User: What surface does this 64-residue minibinder cover on its target, a CobW C-terminal domain-containing protein from Agrococcus sp. SGAir0287?

The target sequence, possibly one domain of the protein, is: MILAVHDHPGWTCVLNGDHDPHMTDRRVSAMRFEHVRPLHPARLLAALHALGSGRHGVLVRSAGFVGLATRPGRVGWWDQAAGSFAMHPLDADPDDPPALGQDLALIGVDLDHDAIAATLAATALPDIELAAGPEAWSRYADPLPAWAPDSAG

The starting binder is: HIIKQKLTKKERKFLAKLLKSDFSKDKTVILEFDDEKDDLIVIIIDNKTGEETTFIFENGDEDN

Reply: It covers a surface made mostly of strands. Target V28, A30, V58, V60, I107 and V109 offer nonpolar side chains, while R26, R27, R61, D79, S84 and H88 offer polar ones. All structures and outcomes here are computed predictions, with nothing measured. Each mutant is compared with the incumbent, the best design so far.

User: What does K27Y do, in the binder's second strand?

Reply: It is predicted to be advantageous, and the mutant becomes the incumbent. The lysine lies against target R61, D79 and A81 and hydrogen-bonds to S84. The tyrosine gives up R61 but hydrogen-bonds to the target backbone at D79, S84 and F85. A rigid ring with a polar tip probably suits a site offering both a surface to rest on and available backbone groups.

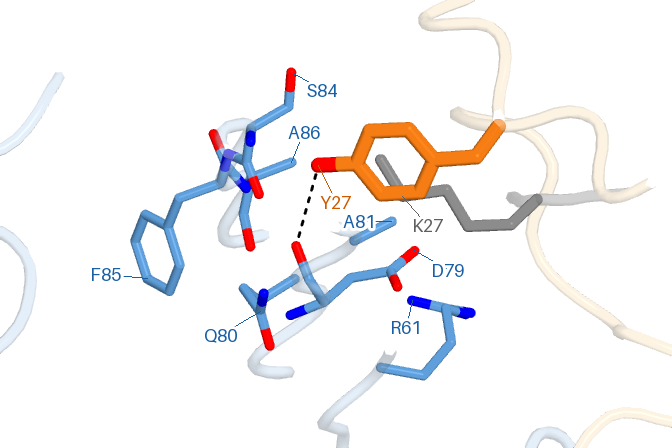
K27Y near target D79, A81, S84 and F85, with the old side chain gray, the new one orange and target residues blue. These views use one predicted model apiece and draw its polar contacts as dashes; the text follows the consensus of the predictions, so the two can differ.

User: How about Q5E in the first strand, with S24K in a loop?

Reply: The pair is computed to be highly unfavorable. In the incumbent, Q5 hydrogen-bonds to target R27 and S24 to target D79. Both new charges look complementary to those partners, yet the mutant cannot be placed reliably on the target, so there are no new contacts to interpret.

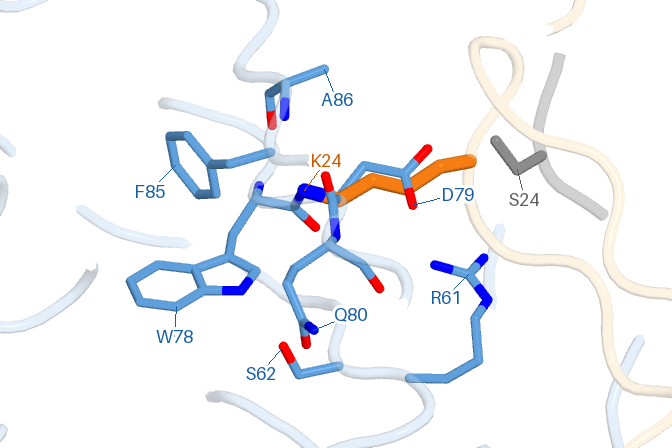
S24K near target R61 and D79, with the mutant superimposed on the earlier design's pose.

User: And E11D in the first helix, with K25P in the loop?

Reply: Together they are predicted to be advantageous, and both are carried forward. E11 hydrogen-bonds to the backbone of target R27, whereas the shorter aspartate bonds to the backbone of both R27 and V28 and also touches R26. K25 has no consistent partner, but proline rests against target W77 and may stiffen the loop. Elsewhere, binder D22 gains target W11, while binder L18 and F23 lose target A30 and W77, respectively. Either substitution could account for the improvement.

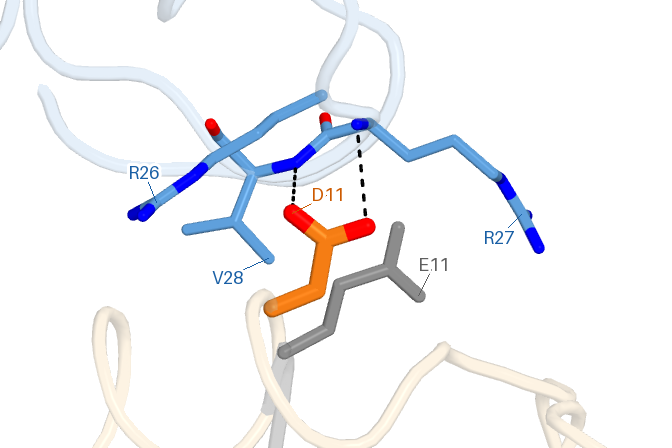
E11D beside target R26, R27 and V28.

User: What happens with F14Y, in the same helix?

Reply: It is predicted to be tolerated, with no real change, so the incumbent stays. Either ring lies against target R26 and V28, and the added hydroxyl finds no hydrogen-bond partner. Binder L18 regains target A30, without evident benefit.

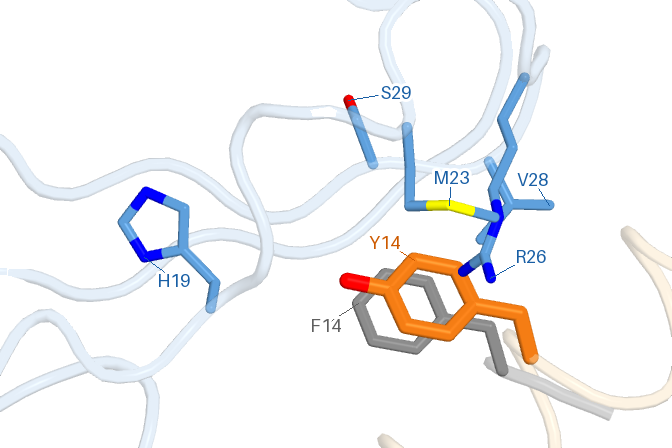
F14Y near target R26, V28 and S29.

User: What about L7N in the first strand, plus D26S in the loop?

Reply: This mutant is predicted to be severely damaging. L7 sits against target R27 and V28, which asparagine only grazes, and binder D11 loses its bond to the V28 backbone. Binder S26 looks reasonable locally: it keeps the hydrogen bond to target H88 and replaces a like-charge approach to D79 with hydrogen bonding. That makes the lost leucine packing the likelier cause, although neither substitution is tested alone.

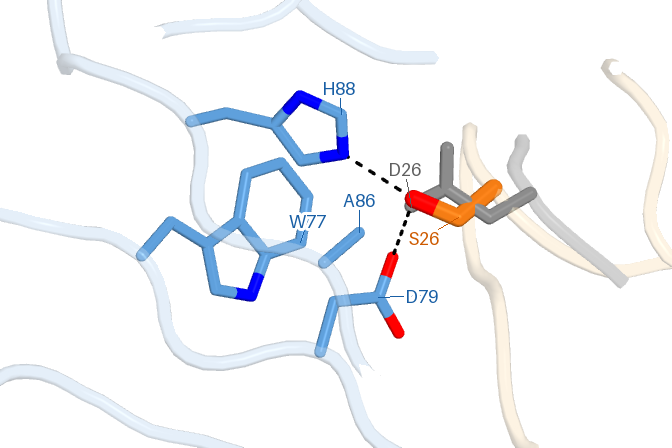
D26S among target W77, D79, A86 and H88.

User: Suppose D11A is combined with D46E, in the third strand.

Reply: The computed result is very unfavorable. Alanine cannot make the aspartate's hydrogen bonds to the backbone of target R27 and V28, and it hardly reaches V28. Binder D46 hydrogen-bonds to target S84, but the longer glutamate merely brushes it. The binder also shifts, and its D22 and D26 lose packing against target W11 and D79. Either lost anchor could be responsible.

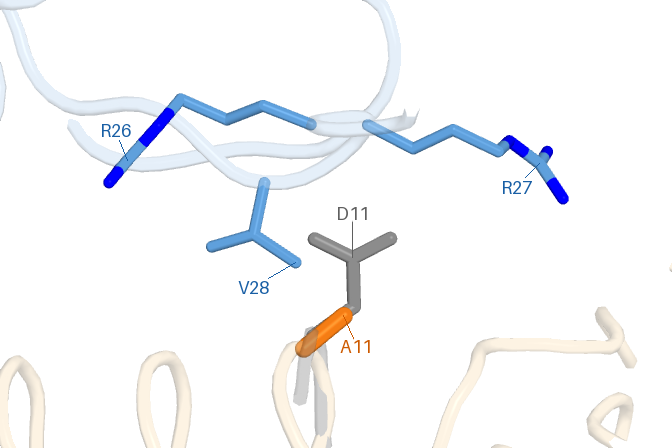
D11A next to target R26, R27 and V28.

User: How do F14N and S24N fare?

Reply: They are predicted to be heavily damaging. The ring of F14 covers target R26 and V28, while the small, polar asparagine keeps only a glancing contact with V28. At binder position 24, the hydrogen bond moves from target D79 to R61. Binder D11 also loses target R26, and binder D22 loses target W11. Both the helix and the loop seem to loosen, so the blame cannot be assigned to one substitution.

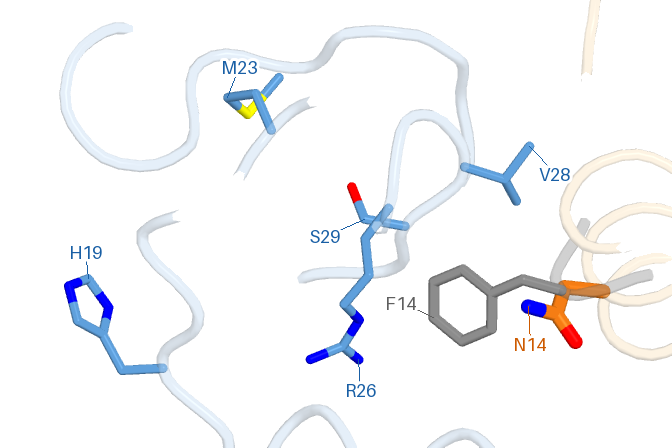
F14N near target R26 and V28.

User: What of P25I with D46H?

Reply: That combination is computed to be unfavorable. Isoleucine trades the proline's contact with target W77 for one with H88, and its backbone hydrogen-bonds to D79. Histidine loses the bond that D46 makes to target S84 and finds no lasting replacement. Binder Y27 also loses its bond to the backbone of target D79, so the new loop contacts may come at the expense of established ones.

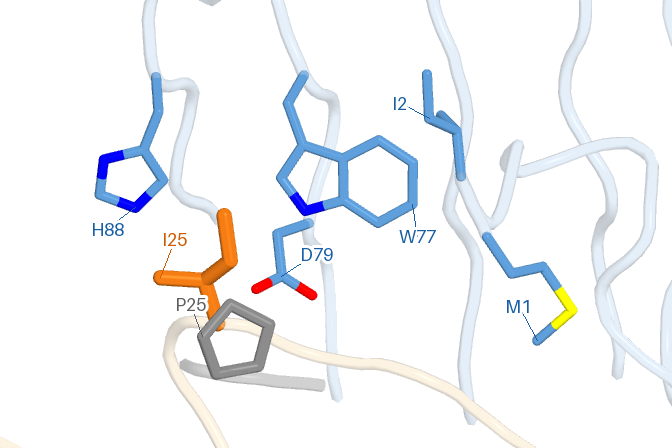
P25I near target W77, D79 and H88.

User: And D46E with F55P, in the fourth strand?

Reply: A severely damaging effect is predicted, and the mutant has no trustworthy placement. In the incumbent, F55 lies across target V58, V60 and A82, and D46 bonds to target S84. Proline removes the aromatic ring and lacks the backbone NH used in strand pairing, so it could disturb the fold too. However, D46E also appears in an earlier poor mutant and may contribute.

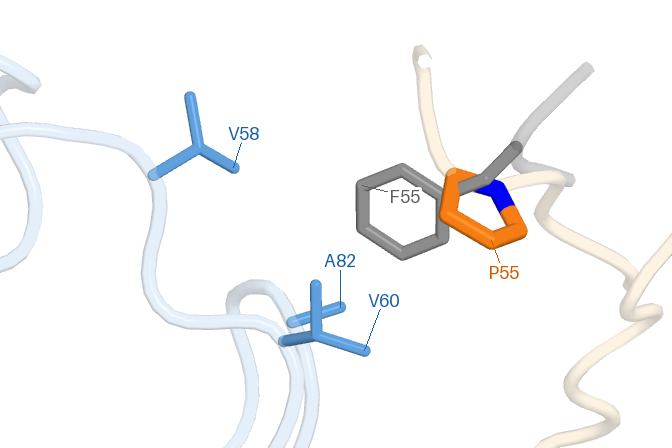
F55P by target V58, V60 and A82, with the mutant overlaid on the earlier design's pose.

User: What if Q5M is paired with F14Y?

Reply: This pairing is computed to be favorable, and both substitutions enter the incumbent. Methionine gives up the glutamine's hydrogen bond to target R27 and settles against V58 and V109. Binder Y14 keeps the ring contacts with target R26 and V28. Since F14Y alone makes no difference on the same background, the gain probably comes from M5, whose flexible nonpolar chain suits the valines.

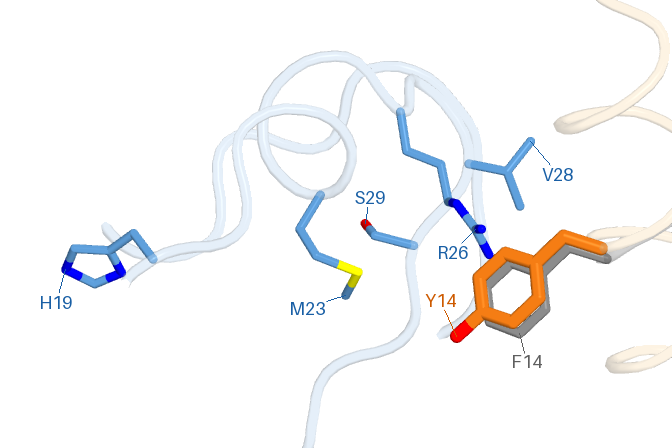
F14Y alongside target R26, V28 and S29.

User: How about Y14V with F57Q, in the fourth strand?

Reply: The prediction is strongly unfavorable, with no dependable bound arrangement. Valine is probably too short to replace the tyrosine against target R26 and V28. Binder F57 only skims target V109, but it might support the binder's own core. These explanations remain tentative and cannot be separated.

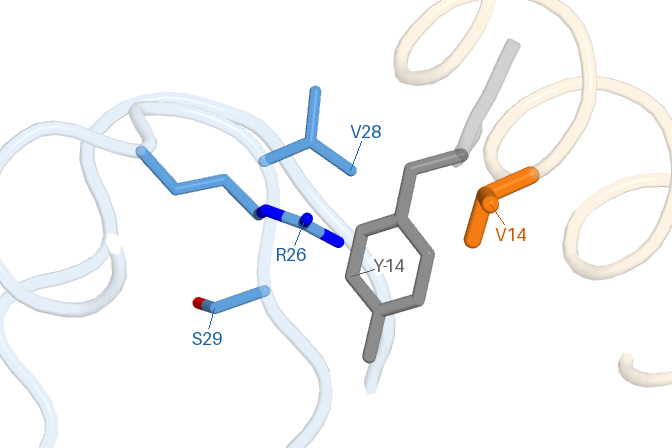
Y14V near target R26, V28 and S29, with the mutant placed on the earlier design's pose.

User: Does T54I, also in that strand, change anything?

Reply: It is computed to be neutral and is not kept. Neither threonine nor isoleucine has a persistent contact with the target. Neighboring side chains in a strand point opposite ways, so with binder T53 and F55 facing the target, this one probably faces away.

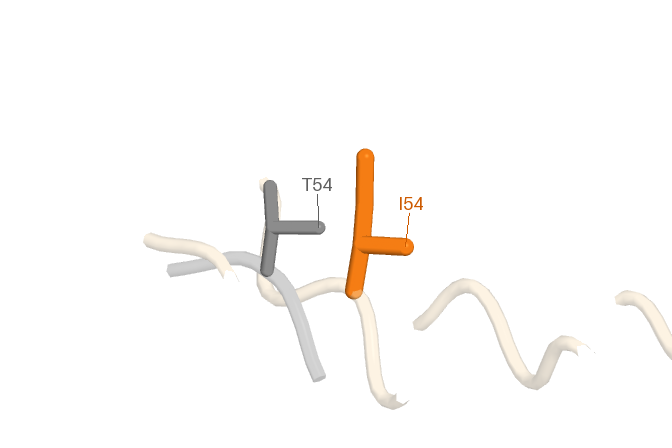
T54I, with no target residue near enough to be drawn.

User: What about F23P in the loop, together with F55Y?

Reply: These are predicted to be tolerated, and the incumbent stands. Both phenylalanine and proline at binder position 23 make only marginal contact with target R61, so there seems little to lose. Tyrosine at binder position 55 stays against target V60 and A82, though it lets go of V58.

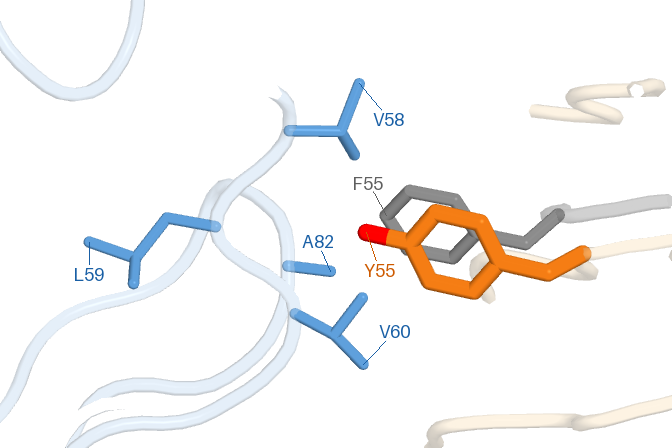
F55Y near target V58, V60 and A82.

User: And F55Y with K17W, in the first helix?

Reply: The computed effect is neutral, so neither is adopted. K17 has no regular partner, and tryptophan reaches target C13 with no apparent reward. Here binder Y55 retains target V58, V60 and A82, which suggests that either aromatic ring can serve.

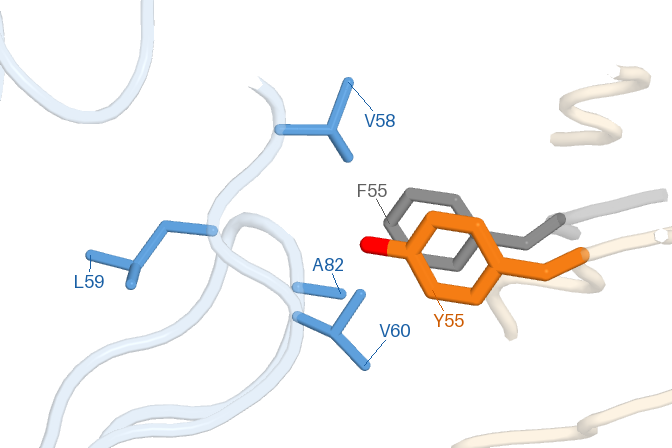
F55Y beside target V58, L59, V60 and A82.

User: What comes of M5W with K10Q, in the first helix?

Reply: The mutant is predicted to be very damaging. Tryptophan keeps the methionine's contacts with target V58 and V109 and adds R27 and D110. Glutamine still touches target R26 and removes the lysine's like-charge approach to it. Both look helpful locally, but the binder shifts on the target. The bulky indole may force that movement, although K10Q cannot be excluded.

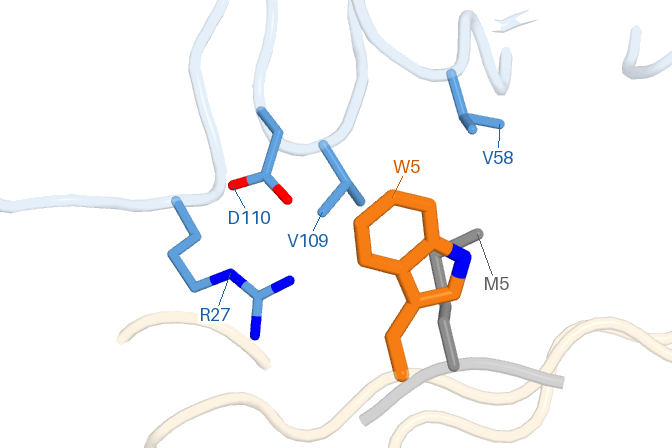
M5W among target R27, V58, V109 and D110.

User: What does S24K do by itself?

Reply: Even alone, it is computed to be highly unfavorable. Serine hydrogen-bonds to target D79, whereas lysine forms no salt bridge there and lies against target M1 and W77 instead. The site probably needs a small hydrogen-bonding group more than an opposite charge. This fits the poor mutants containing S24N and Q5E with S24K, and leaves the effect of Q5E unknown.

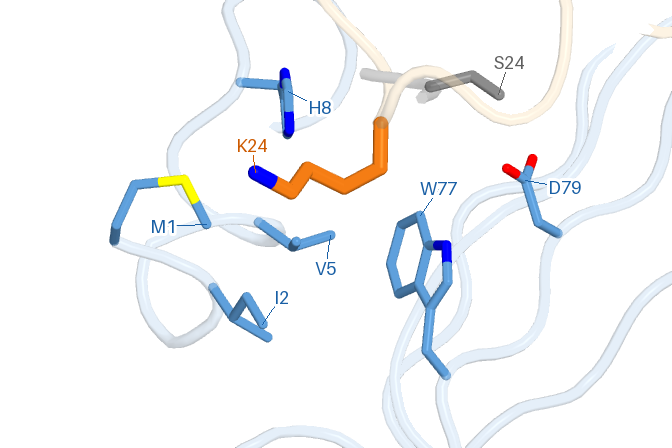
S24K near target M1, W77 and D79, with the old binder superimposed on the new pose.

User: And K10D with D26K?

Reply: The pair is predicted to be damaging, even though it reverses like-charge approaches to target R26 and D79. Binder D10 scarcely meets R26, which the lysine lies along. Binder K26 still touches target D79 and H88, but loses the aspartate's contact with A86 and its hydrogen bond to H88. Binder Y27 also loses its bond to the backbone of target F85. No salt bridge appears, so fit seems to matter more than charge here.

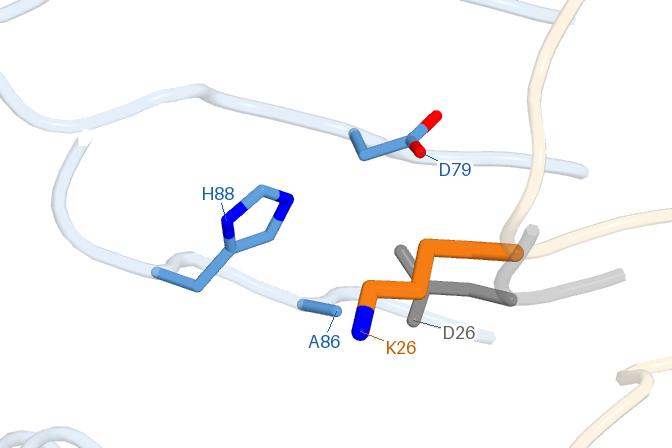
D26K near target D79, A86 and H88.

User: Which design is best overall?

Reply: It is the incumbent carrying Q5M, E11D, F14Y, K25P and K27Y. It is predicted to bind far better than the starting design, with a confidently modelled interface.

Its sequence is: HIIKMKLTKKDRKYLAKLLKSDFSPDYTVILEFDDEKDDLIVIIIDNKTGEETTFIFENGDEDN

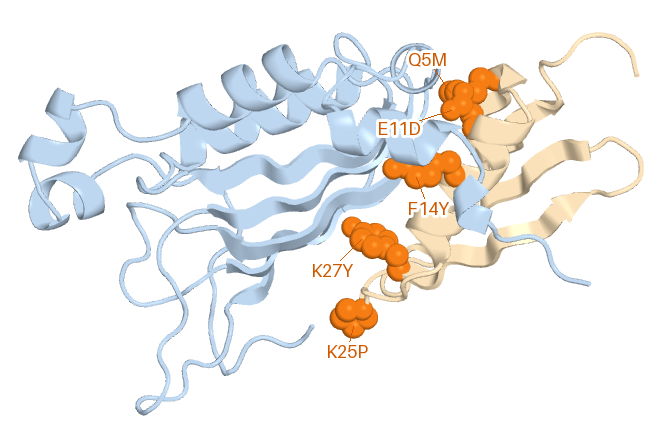
The whole final complex, with the target pale blue, the binder pale orange and side chains that differ from the start as orange spheres.

User: So what does this target want from a binder?

Reply: The predictions favor nonpolar packing combined with well-placed hydrogen bonds. The clearest preferences are for binder Y27 against the target backbone at D79, S84 and F85, a small serine at 24 beside target D79, and, by inference, a flexible methionine at 5 over target V58 and V109.

Paired substitutions give weaker support for binder L7 against target R27 and V28, D11 bonding to their backbone, and D26 bonding to target H88. They also favor keeping binder P25 and D46, although neither shows a steady contact in the final model. Binder positions 14 and 55 accept phenylalanine or tyrosine, over target R26 and V28 and over target V58, V60 and A82, respectively. Binder L15, L18 and L19 add untested nonpolar contacts, while 17, 23 and 54 appear permissive.

The predictions argue against lysine at binder position 24 and, less directly, against losing the rings at 14 and 55, putting a polar residue at 7 or adding bulk at 5. Extra contacts or opposite charges are not enough to improve predicted binding when the established anchors are disturbed.